Target: a PKD domain-containing protein from Microbacteriaceae, possibly a single domain of it.

Target sequence: MTIEEVASFFVERPRQSMEPDGWAIVGLDANFIAAASRHTRSATLLGAPAEVRFSPLRYDWSYGDGVTRQAHGPGATWATLQLSEFSPTSTSHAYGSPGTFTVALTVRYSAEYRYAGGPWQPVPGELSAPANDLVVSVLSAQTVLVDQHCGTNPAGPGC

Starting minibinder: MGKYRFIVSANPIDEEKVEPLIDDGEKIFVDKEDITVYIDRESDKESPTEITPEEIKLAEEAFKKLKELQ

Folding the sequences together gives this model.
């Protein structure tokens, strides 16, 4: 069975998500996470089941600012990784300027086939499937002291 | 200990023009004309990266409402 024949079984569409949800802060990492699984598709061929099993191999991110990443795993939430919000992860990205960016993910799969309940056999080559796009609003952030004790700081905000 | 305003904005932030908002008890304010979210806090810290998960969710809801009004 060839990779072209395997493509007709249609890989299940992968998904992606991010945290924070839909926005990021310039200079701080936003965490991008894939959801893709090993899965099986089947059809009848010459009176018996033909089955294809797809397995995720690699995760190709385009963060929309010209930066790309080839990851070998799907990533995980900061909570799952026991990290603070805005921490770097294996799949995170920090934007250098504010703007609106479209983040694309393509998942690469290997395939195995079996016929009539026989053993799984590898299919040479790879298939790719795009996930849902994410639209990210990247914002600037700043902390300002707004103490209202003008006698102590007459030049301060709110004075 | 001080009162701080964490400002998240699509626009350039001018510290000299930041004024206190009169809002007893509200931590998050939205300025739809400047596409800006304000998160007020009291702290003896100066780190802007110490935002809580609750504050992140409030900022997300405020930003979502701001985008719906545009």
């Amino acid at each position: 069975m060839t990779i072209e024949e395997v493509a007709s079984f249609f890989v299940e569409r992968p998904r992606q998500s991010m945290e924070p949800d839909g926005w990021a802060i310039v200079g701080l990492d936003a965490n991008f996470i894939a959801a893709a699984s090993r899965h099986t598709r089947s059809a009848t061929l010459l009176g018996a089941p033909a089955e294809v099993r797809f397995s995720p191999l690699r995760y190709d991110w385009s963060y929309g600012d010209g930066v790309t990443r080839q990851a070998h795993g799907p990533g995980a939430t900061w909570a799952t990784l026991q990290l603070s919000e805005f921490s770097p992860t294996s799949t995170s990205h920090a934007y250098g300027s504010p703007g609106t960016f479209t983040v694309a993910l393509t998942v690469r799969y290997s395939a195995e086939y079996r016929y009539a309940g026989g053993p799984w056999q590898p299919v040479p080559g790879e298939l790719s499937a795009p996930a849902n796009d994410l639209v990210v609003s990247v914002l600037s952030a700043q902390t300002v002291l707004v103490d209202q004790h003008c006698g102590t700081n007459p030049a301060g905000p709110g004075c | 200990m001080g009162k701080y305003r964490f400002i998240v904005s699509a626009n350039p932030i001018d510290e000299e023009k930041v004024e206190p908002l009169i809002d007893d008890g509200e931590k998050i304010f939205v300025d739809k004309e400047d596409i800006t979210v304000y998160i007020d806090r009291e702290s003896d810290k100066e780190s802007p990266t110490e935002i809580t998960p609750e504050e992140i969710k409030l900022a997300e809801e405020a930003f979502k409402k701001l985008k719906e009004l545009q």

All structures, and all judgments of whether binding rises, falls or holds, are computed rather than measured.

## Design 1: positions 2, 6 and 15

If you change the binder's Gly2 to Lys, Phe6 to Leu and Glu15 to Leu, predicted binding goes up sharply. On the binder's first strand, Lys2 lies against target Leu145, which glycine only grazed, while Leu6 gives up most of the phenylalanine's contact with target Ala141. In the following loop, Leu15 trades the glutamate's hydrogen bond to target Gln142 for contact with target Val144, which binder Val18 releases.

Added nonpolar contact may explain the gain, though no substitution is tested alone. This design becomes the template, the best so far, which is the basis for further substitutions until another surpasses it.

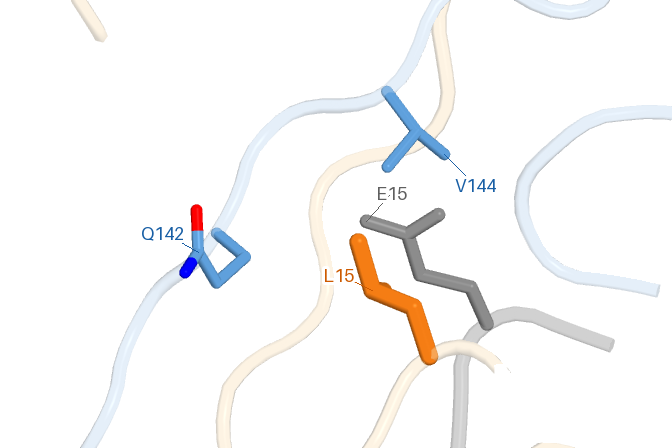
Glu15 to Leu near target Gln142 and Val144, with the old side chain gray, the new one orange and target residues blue. Each close-up shows one of several predicted models, with close polar atoms joined by dashes; the text goes by what most predictions agree on, which may be fewer bonds.

## Design 2: positions 20, 51 and 56

With Pro20 to Leu, Ile51 to Phe and Ile56 to Val, the binder is predicted to bind more weakly than the template. Phe51, in a loop, reaches target Ile25, Phe86 and Ala141, where isoleucine only brushed Ala141. Val56, in the helix, keeps target Phe86 and adds Glu85.

However, loop residue 20 loses target Cys159, binder Asn11 loses its backbone hydrogen bond to target Ser140, and binder Pro12 leaves target Pro98. These losses may outweigh the ring's new contacts.

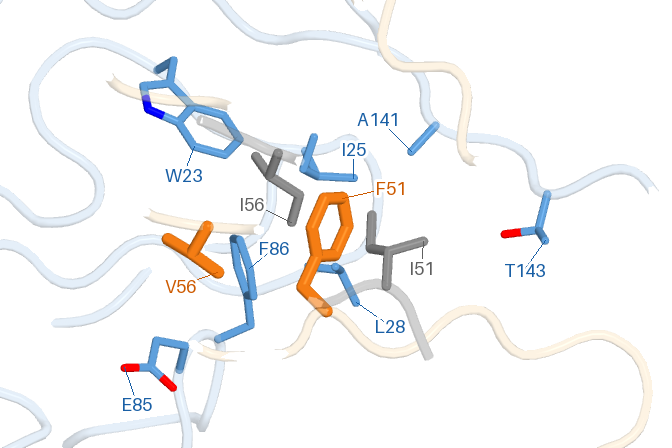
Ile51 to Phe and Ile56 to Val near target Ile25, Glu85, Phe86 and Ala141.

## Design 3: positions 3, 4 and 13

The form carrying Lys3 to Glu, Tyr4 to Ile and Ile13 to Val is predicted to perform far worse than the template, and cannot be placed reliably on the target. In the template, the Lys3 backbone pairs with target Val146, Tyr4 covers target Thr143 and Leu145, and Ile13 spans target Ser140 to Gln142. Smaller side chains at 4 and 13 may leave the paired strands poorly supported.

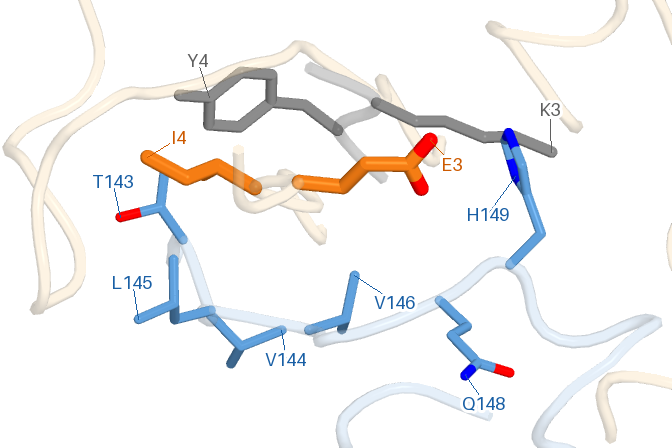
Lys3 to Glu and Tyr4 to Ile beside target Thr143, Leu145 and Val146.

## Design 4: positions 57, 60 and 63

Changing Lys57 to Tyr, Glu60 to Asn and Phe63 to Leu, all in the helix, lowers predicted binding. Neither residue at 57 engages the target consistently. Asn60 keeps the contact with target Trp23 and adds a hydrogen bond to it, while Leu63 still meets target Leu139. The contacts do not explain the decline, although leucine offers less surface than the ring it replaces.

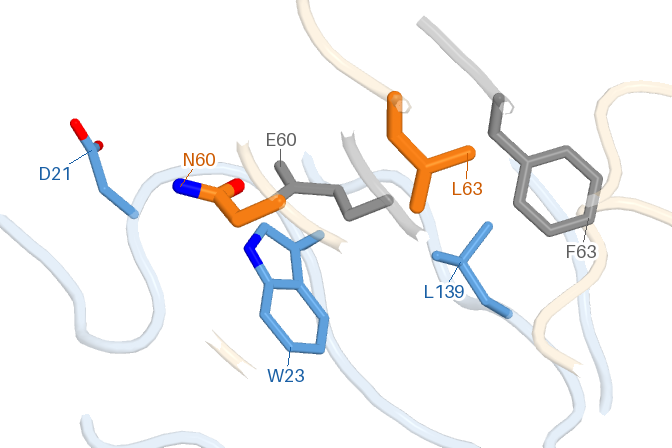
Phe63 to Leu and Glu60 to Asn near target Trp23 and Leu139.

## Design 5: positions 6, 13 and 15

With Leu6 to Ser, Ile13 to Phe and Leu15 to Trp, modelled binding is much weaker than the template's, and no dependable complex emerges. The template's Leu6 only skims the target, but Ile13 and Leu15 lie along the target strand between Ser140 and Val144. Aromatic rings may be too bulky there, or serine may weaken the binder's own core.

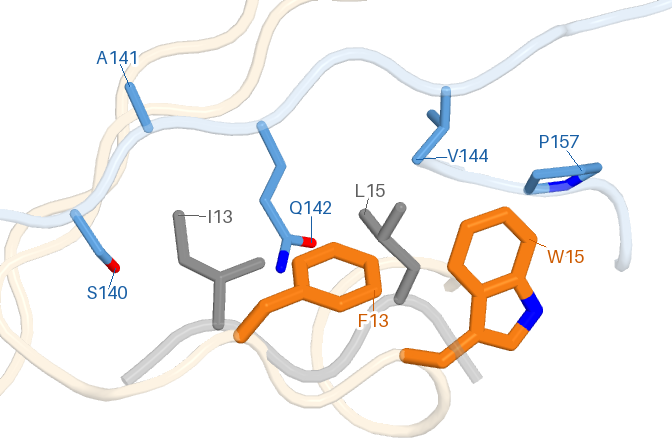
Ile13 to Phe and Leu15 to Trp beside target Ser140, Ala141, Gln142 and Val144.

## Design 6: positions 10 and 51

Against the target, the form with Ala10 to Gly and Ile51 to Phe is expected to fare far worse than the template. Loop residue 10 remains at the fringe of target Pro98 and Leu139, and Phe51 gains target Ile25, Leu28 and Phe86. As in design 2, binder Asn11 and Pro12 lose their hold. The shared phenylalanine may seat the binder differently, and glycine could loosen the loop further.

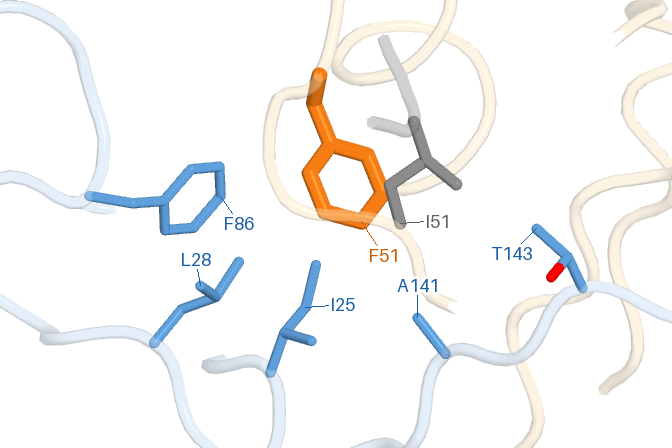
Ile51 to Phe near target Ile25, Leu28 and Phe86.

## Design 7: positions 18, 57 and 60

If you change Val18 to Ile, Lys57 to Arg and Glu60 to Lys, predicted binding drops steeply and the binder's position becomes uncertain. In the template, loop residue Val18 just reaches target Gly158, Lys57 has no lasting partner, and Glu60 rests on target Trp23. These contacts do not identify a cause.

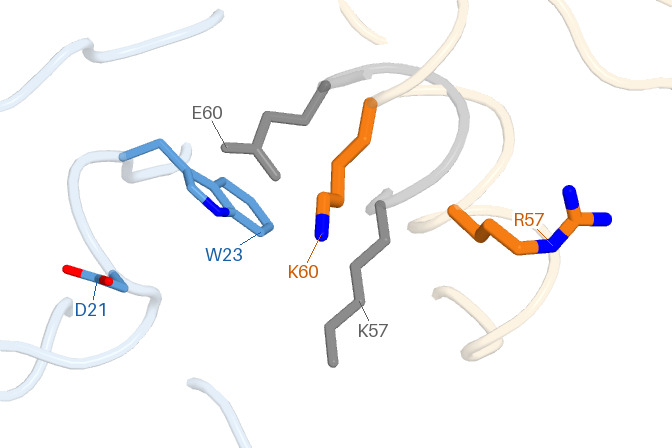
Glu60 to Lys and Lys57 to Arg, overlaid on the template's pose near target Asp21 and Trp23.

## Design 8: positions 18, 51 and 63

The binder with Val18 to Thr, Ile51 to Phe and Phe63 to Trp is predicted to bind far more weakly than the template, without a credible bound arrangement. Val18 and Ile51 make only glancing contacts in the template, whereas Phe63 sits against target Leu139. Enlarging both 51 and 63 may crowd the helix side of the interface.

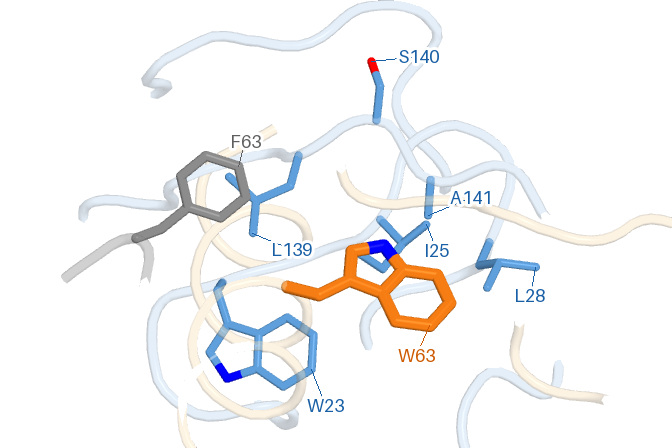
Phe63 to Trp, overlaid on the template's pose near target Trp23, Ile25 and Leu139.

## Design 9: positions 41 and 60

The form with Arg41 to Phe and Glu60 to Lys is predicted to outperform the template. On the binder's third strand, Phe41 settles against target Thr143, where arginine made no stable contact. Lys60 stays on target Trp23 and forms a salt bridge with target Glu85, a residue glutamate would tend to repel. Binder Lys3 also gains contact and a backbone hydrogen bond with target Asp147.

Either substitution could contribute, and both enter the new template. Lys60 also appears in design 7, so that decline probably involves its companions.

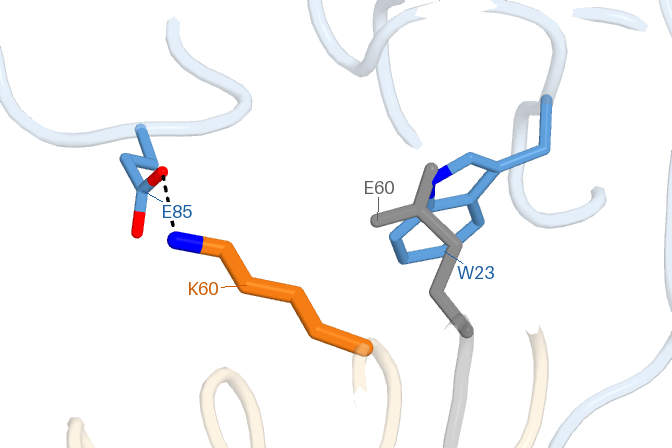
Glu60 to Lys near target Trp23 and Glu85, with the old binder overlaid on the new pose.

## Design 10: positions 56, 59 and 63

Changing Ile56 to Val, Ala59 to Ile and Phe63 to Tyr along the helix raises predicted binding. Val56 retains target Phe86, and Tyr63 retains target Trp23 and Leu139. Ile59 presses against target Trp23 and Ile25, which alanine hardly reached.

Filling that hydrophobic gap is a plausible source of the gain, which comes despite binder Val18 losing a backbone hydrogen bond with target Gly158. All three substitutions pass into the template.

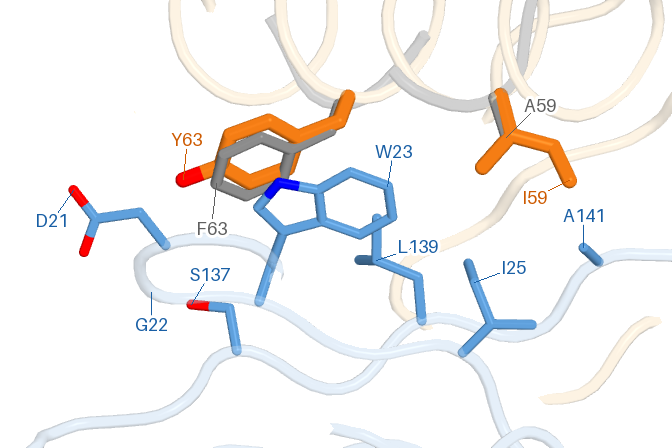
Phe63 to Tyr and Ala59 to Ile near target Trp23, Ile25 and Leu139.

## Design 11: positions 2, 6 and 66

With Lys2 to Leu, Leu6 to Arg and Leu66 to Ile, computed binding is much weaker than the template's. Leu2 keeps target Leu145, Arg6 adds a hydrogen bond to target Thr143, and binder Val18 regains its bond with target Gly158. But helix residue 66 loses target Leu139, and binder Asn11, Pro12 and Leu15 lose target Ser140, Pro98 and Gln142, respectively. The added bonds apparently cannot compensate.

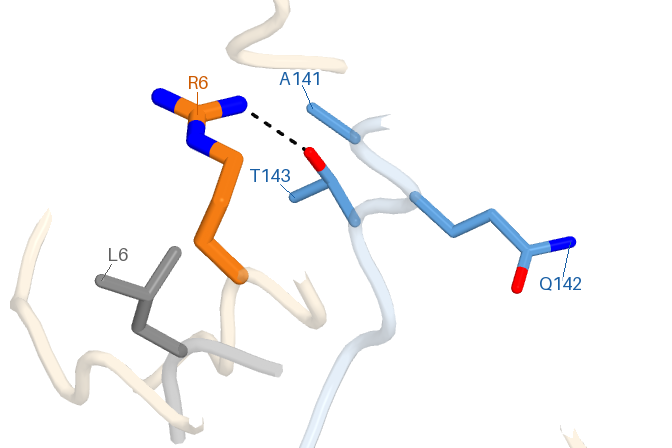
Leu6 to Arg beside target Ala141, Gln142 and Thr143.

## Design 12: positions 3, 5 and 18

The form with Lys3 to Gly, Arg5 to Ala and Val18 to Tyr is predicted to fall far below the template, with no trustworthy placement. The template's Lys3 and Arg5 pair through their backbones with target Val146 and Val144, and also contact target Asp147 and Val146. Glycine and alanine remove side-chain surface and favor strands less, which may undermine the pairing. Tyr18 adds bulk where valine skirts target Pro157 and Gly158.

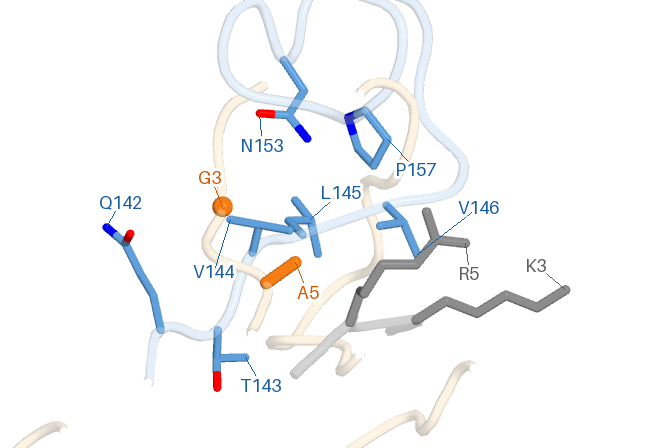
Lys3 to Gly and Arg5 to Ala, overlaid on the template's pose beside target Val144, Leu145 and Val146.

## Design 13: positions 6, 9 and 10

If you change Leu6 to Ile, Ser9 to Asp and Ala10 to His, predicted binding falls sharply. Ile6 and His10 remain marginal contacts, but Asp9 loses the backbone pairing with target Ser140. The binder shifts, finding new contacts with target Leu139, Ala141 and Leu145 while its Asn11 and Ile13 leave target Ser140 and its Pro12 leaves target Pro98. Aspartate, a poor strand former, may fray this end of the pairing.

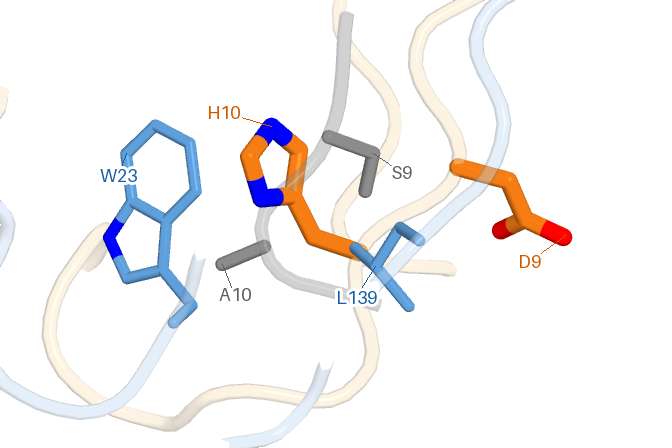
Ala10 to His and Ser9 to Asp with target Trp23 and Leu139, the old binder overlaid on the new pose.

## Design 14: positions 6 and 45

With Leu6 to Thr and Lys45 to His, the binder is expected to bind far more weakly than the template. Thr6 makes a hydrogen bond to target Thr143, which leucine only skimmed. Loop residue 45 loses its faint contact with the same threonine, and binder Leu15 leaves target Gln142. As in design 11, a hydrogen bond from position 6 brings no net benefit, perhaps because leucine supports the binder's fold.

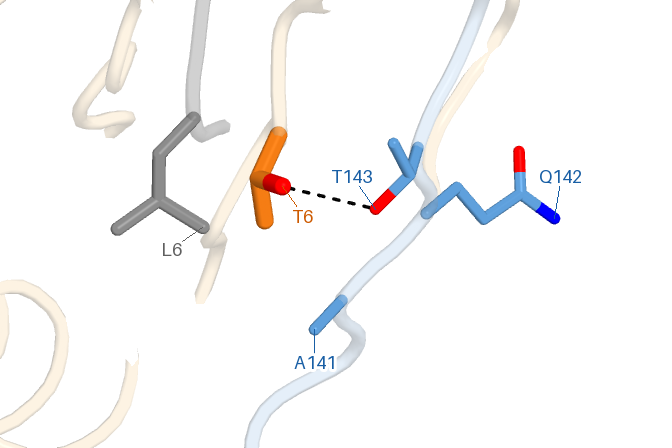
Leu6 to Thr beside target Ala141, Gln142 and Thr143.

## Design 15: positions 13 and 42

The form with Ile13 to Pro and Glu42 to Asn performs far worse than the template in the prediction. Position 42, on the third strand, stays out of the interface, but Pro13 abandons isoleucine's contacts with target Ser140 to Gln142. The binder moves: its Ser9 gains a backbone hydrogen bond to target Ser140 as Asn11 loses one, and its Tyr63 and Leu66 leave target Leu139. Proline probably reshapes a loop that helps position the whole binder.

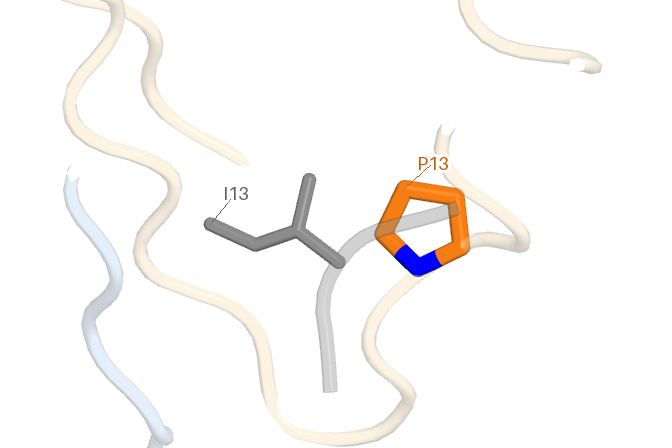
Ile13 to Pro, with the old binder overlaid on the new pose and no target residue close enough to draw.

## Design 16: positions 8, 9 and 41

Changing Val8 to Glu, Ser9 to Val and Phe41 to Leu greatly reduces predicted binding and leaves the docking unresolved. In the template, Val8 meets target Leu139, Ser9 pairs with target Ser140, and Phe41 covers target Thr143. A charge against the leucine is a likely penalty, though the other substitutions also disturb contact positions.

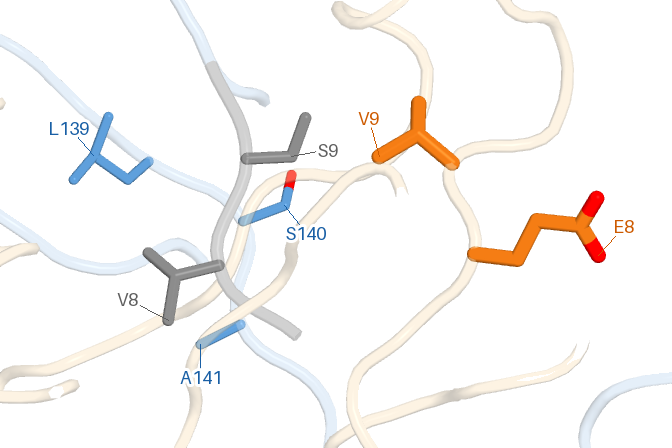
Val8 to Glu and Ser9 to Val, overlaid on the template's pose beside target Leu139, Ser140 and Ala141.

## Design 17: positions 3, 7 and 18

With Lys3 to Tyr, Ile7 to Val and Val18 to Ile, modelled binding is far weaker than the template's, and no convincing complex forms. Tyrosine removes the positive charge beside target Asp147. Valine shortens Ile7, which pairs with target Gln142 and leans on target Val144. Ile18 also appears in design 7, so even this conservative substitution remains suspect.

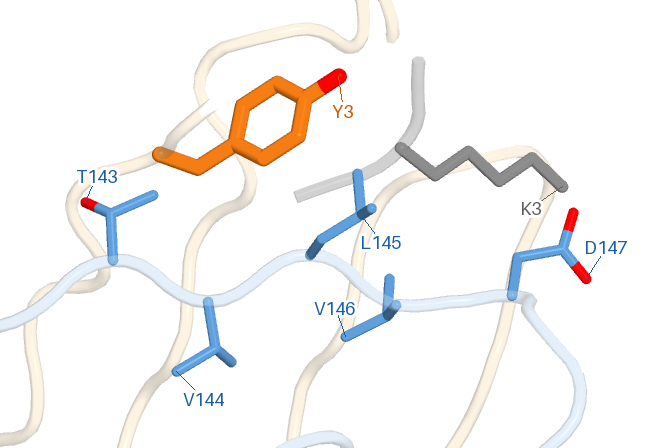
Lys3 to Tyr, overlaid on the template's pose beside target Leu145, Val146 and Asp147.

## Design 18: positions 5 and 7

The form with Arg5 to Met and Ile7 to Ser is predicted to do far worse than the template, with its placement in doubt. Both positions are central to the strand pairing, where Arg5 contacts target Val146 and Ile7 contacts target Val144. Serine offers little nonpolar surface, suggesting that the backbone hydrogen bonds need side-chain support.

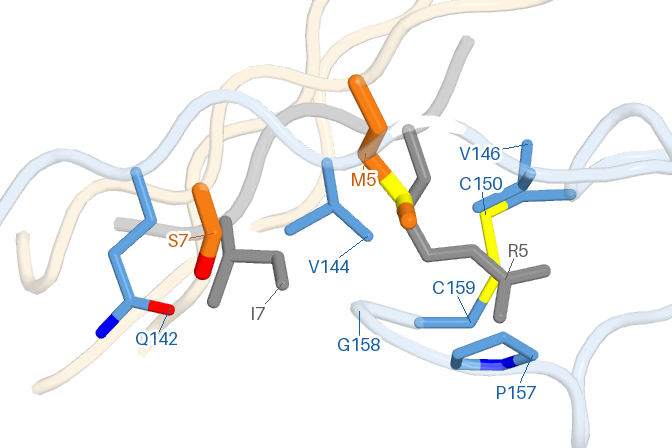
Arg5 to Met and Ile7 to Ser near target Gln142, Val144 and Val146.

## Design 19: positions 13, 55 and 60

If you change Ile13 to Leu, Glu55 to Gln and Lys60 to Phe, predicted binding goes down markedly. Leu13 retains only a light touch on target Gln142. In the helix, Gln55 loses glutamate's hydrogen bond to target Thr143, and Phe60 loses both target Trp23 and the Glu85 salt bridge. Binder Pro12, Leu15 and Leu66 also shed contacts, although Ser9 gains a bond to target Ser140. The losses are too widespread to assign to one substitution.

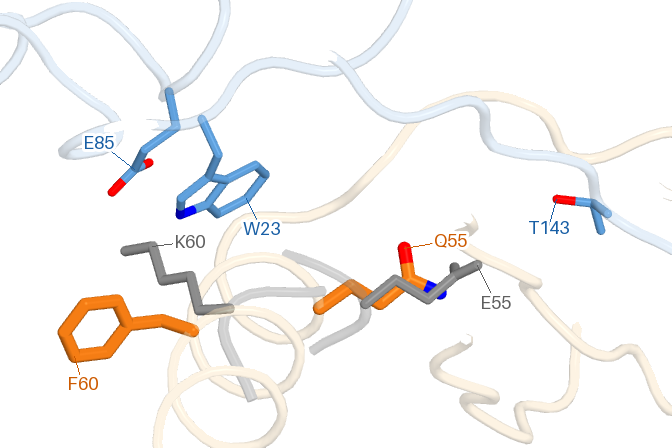
Lys60 to Phe and Glu55 to Gln with target Trp23, Glu85 and Thr143.

## The resulting binder

Design 10 is the best overall, combining its own substitutions with those of designs 1 and 9. It has a confidently modelled interface and is predicted to bind far better than the starting minibinder.

Final sequence: MKKYRLIVSANPIDLEKVEPLIDDGEKIFVDKEDITVYIDFESDKESPTEITPEEVKLIKEAYKKLKELQ

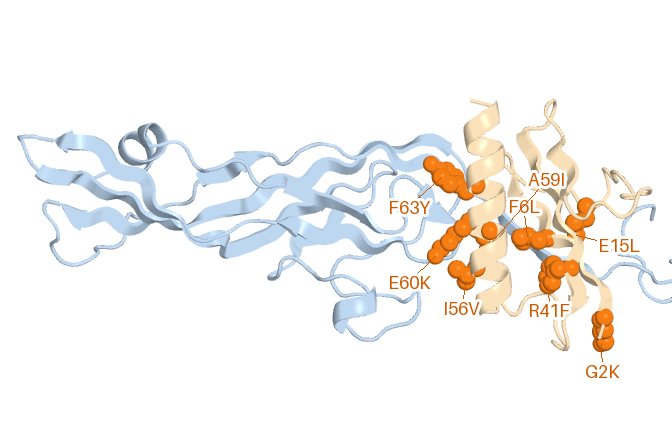
The final complex, with the target pale blue, the binder pale orange and side chains that differ from the start as orange spheres.

## What this target favors

The predictions favor a binder strand whose positions 3, 5, 7 and 9 pair with target Val146, Val144, Gln142 and Ser140. They favor long, basic side chains at binder 3 and 5, with Lys2, Tyr4, Ile7 and Val8 covering the target's Leu145, Val144 and Leu139. Binder Ile13, Leu15 and Phe41 flank the pairing with nonpolar surface, while Asn11 and Pro12 hold target Ser140 and Pro98.

On the binder's helix, the favored set is Val56 against target Phe86, Ile59 against target Trp23 and Ile25, and Tyr63 and Leu66 against target Leu139. Binder Lys60 supplies a positive charge for target Glu85, and binder Glu55 accepts a hydrogen bond from target Thr143.

The predictions disfavor designs that shrink the first strand's contact residues, put acids at binder 8 or 9, or place polar residues at 6. Every design that replaces Ile13 or Val18, or introduces Phe51, also scores below its template. Because substitutions always come in groups, these are patterns rather than isolated effects. Across them, a new contact does not appear to pay when it comes at the cost of the binder's hold near target Ser140 and Pro98.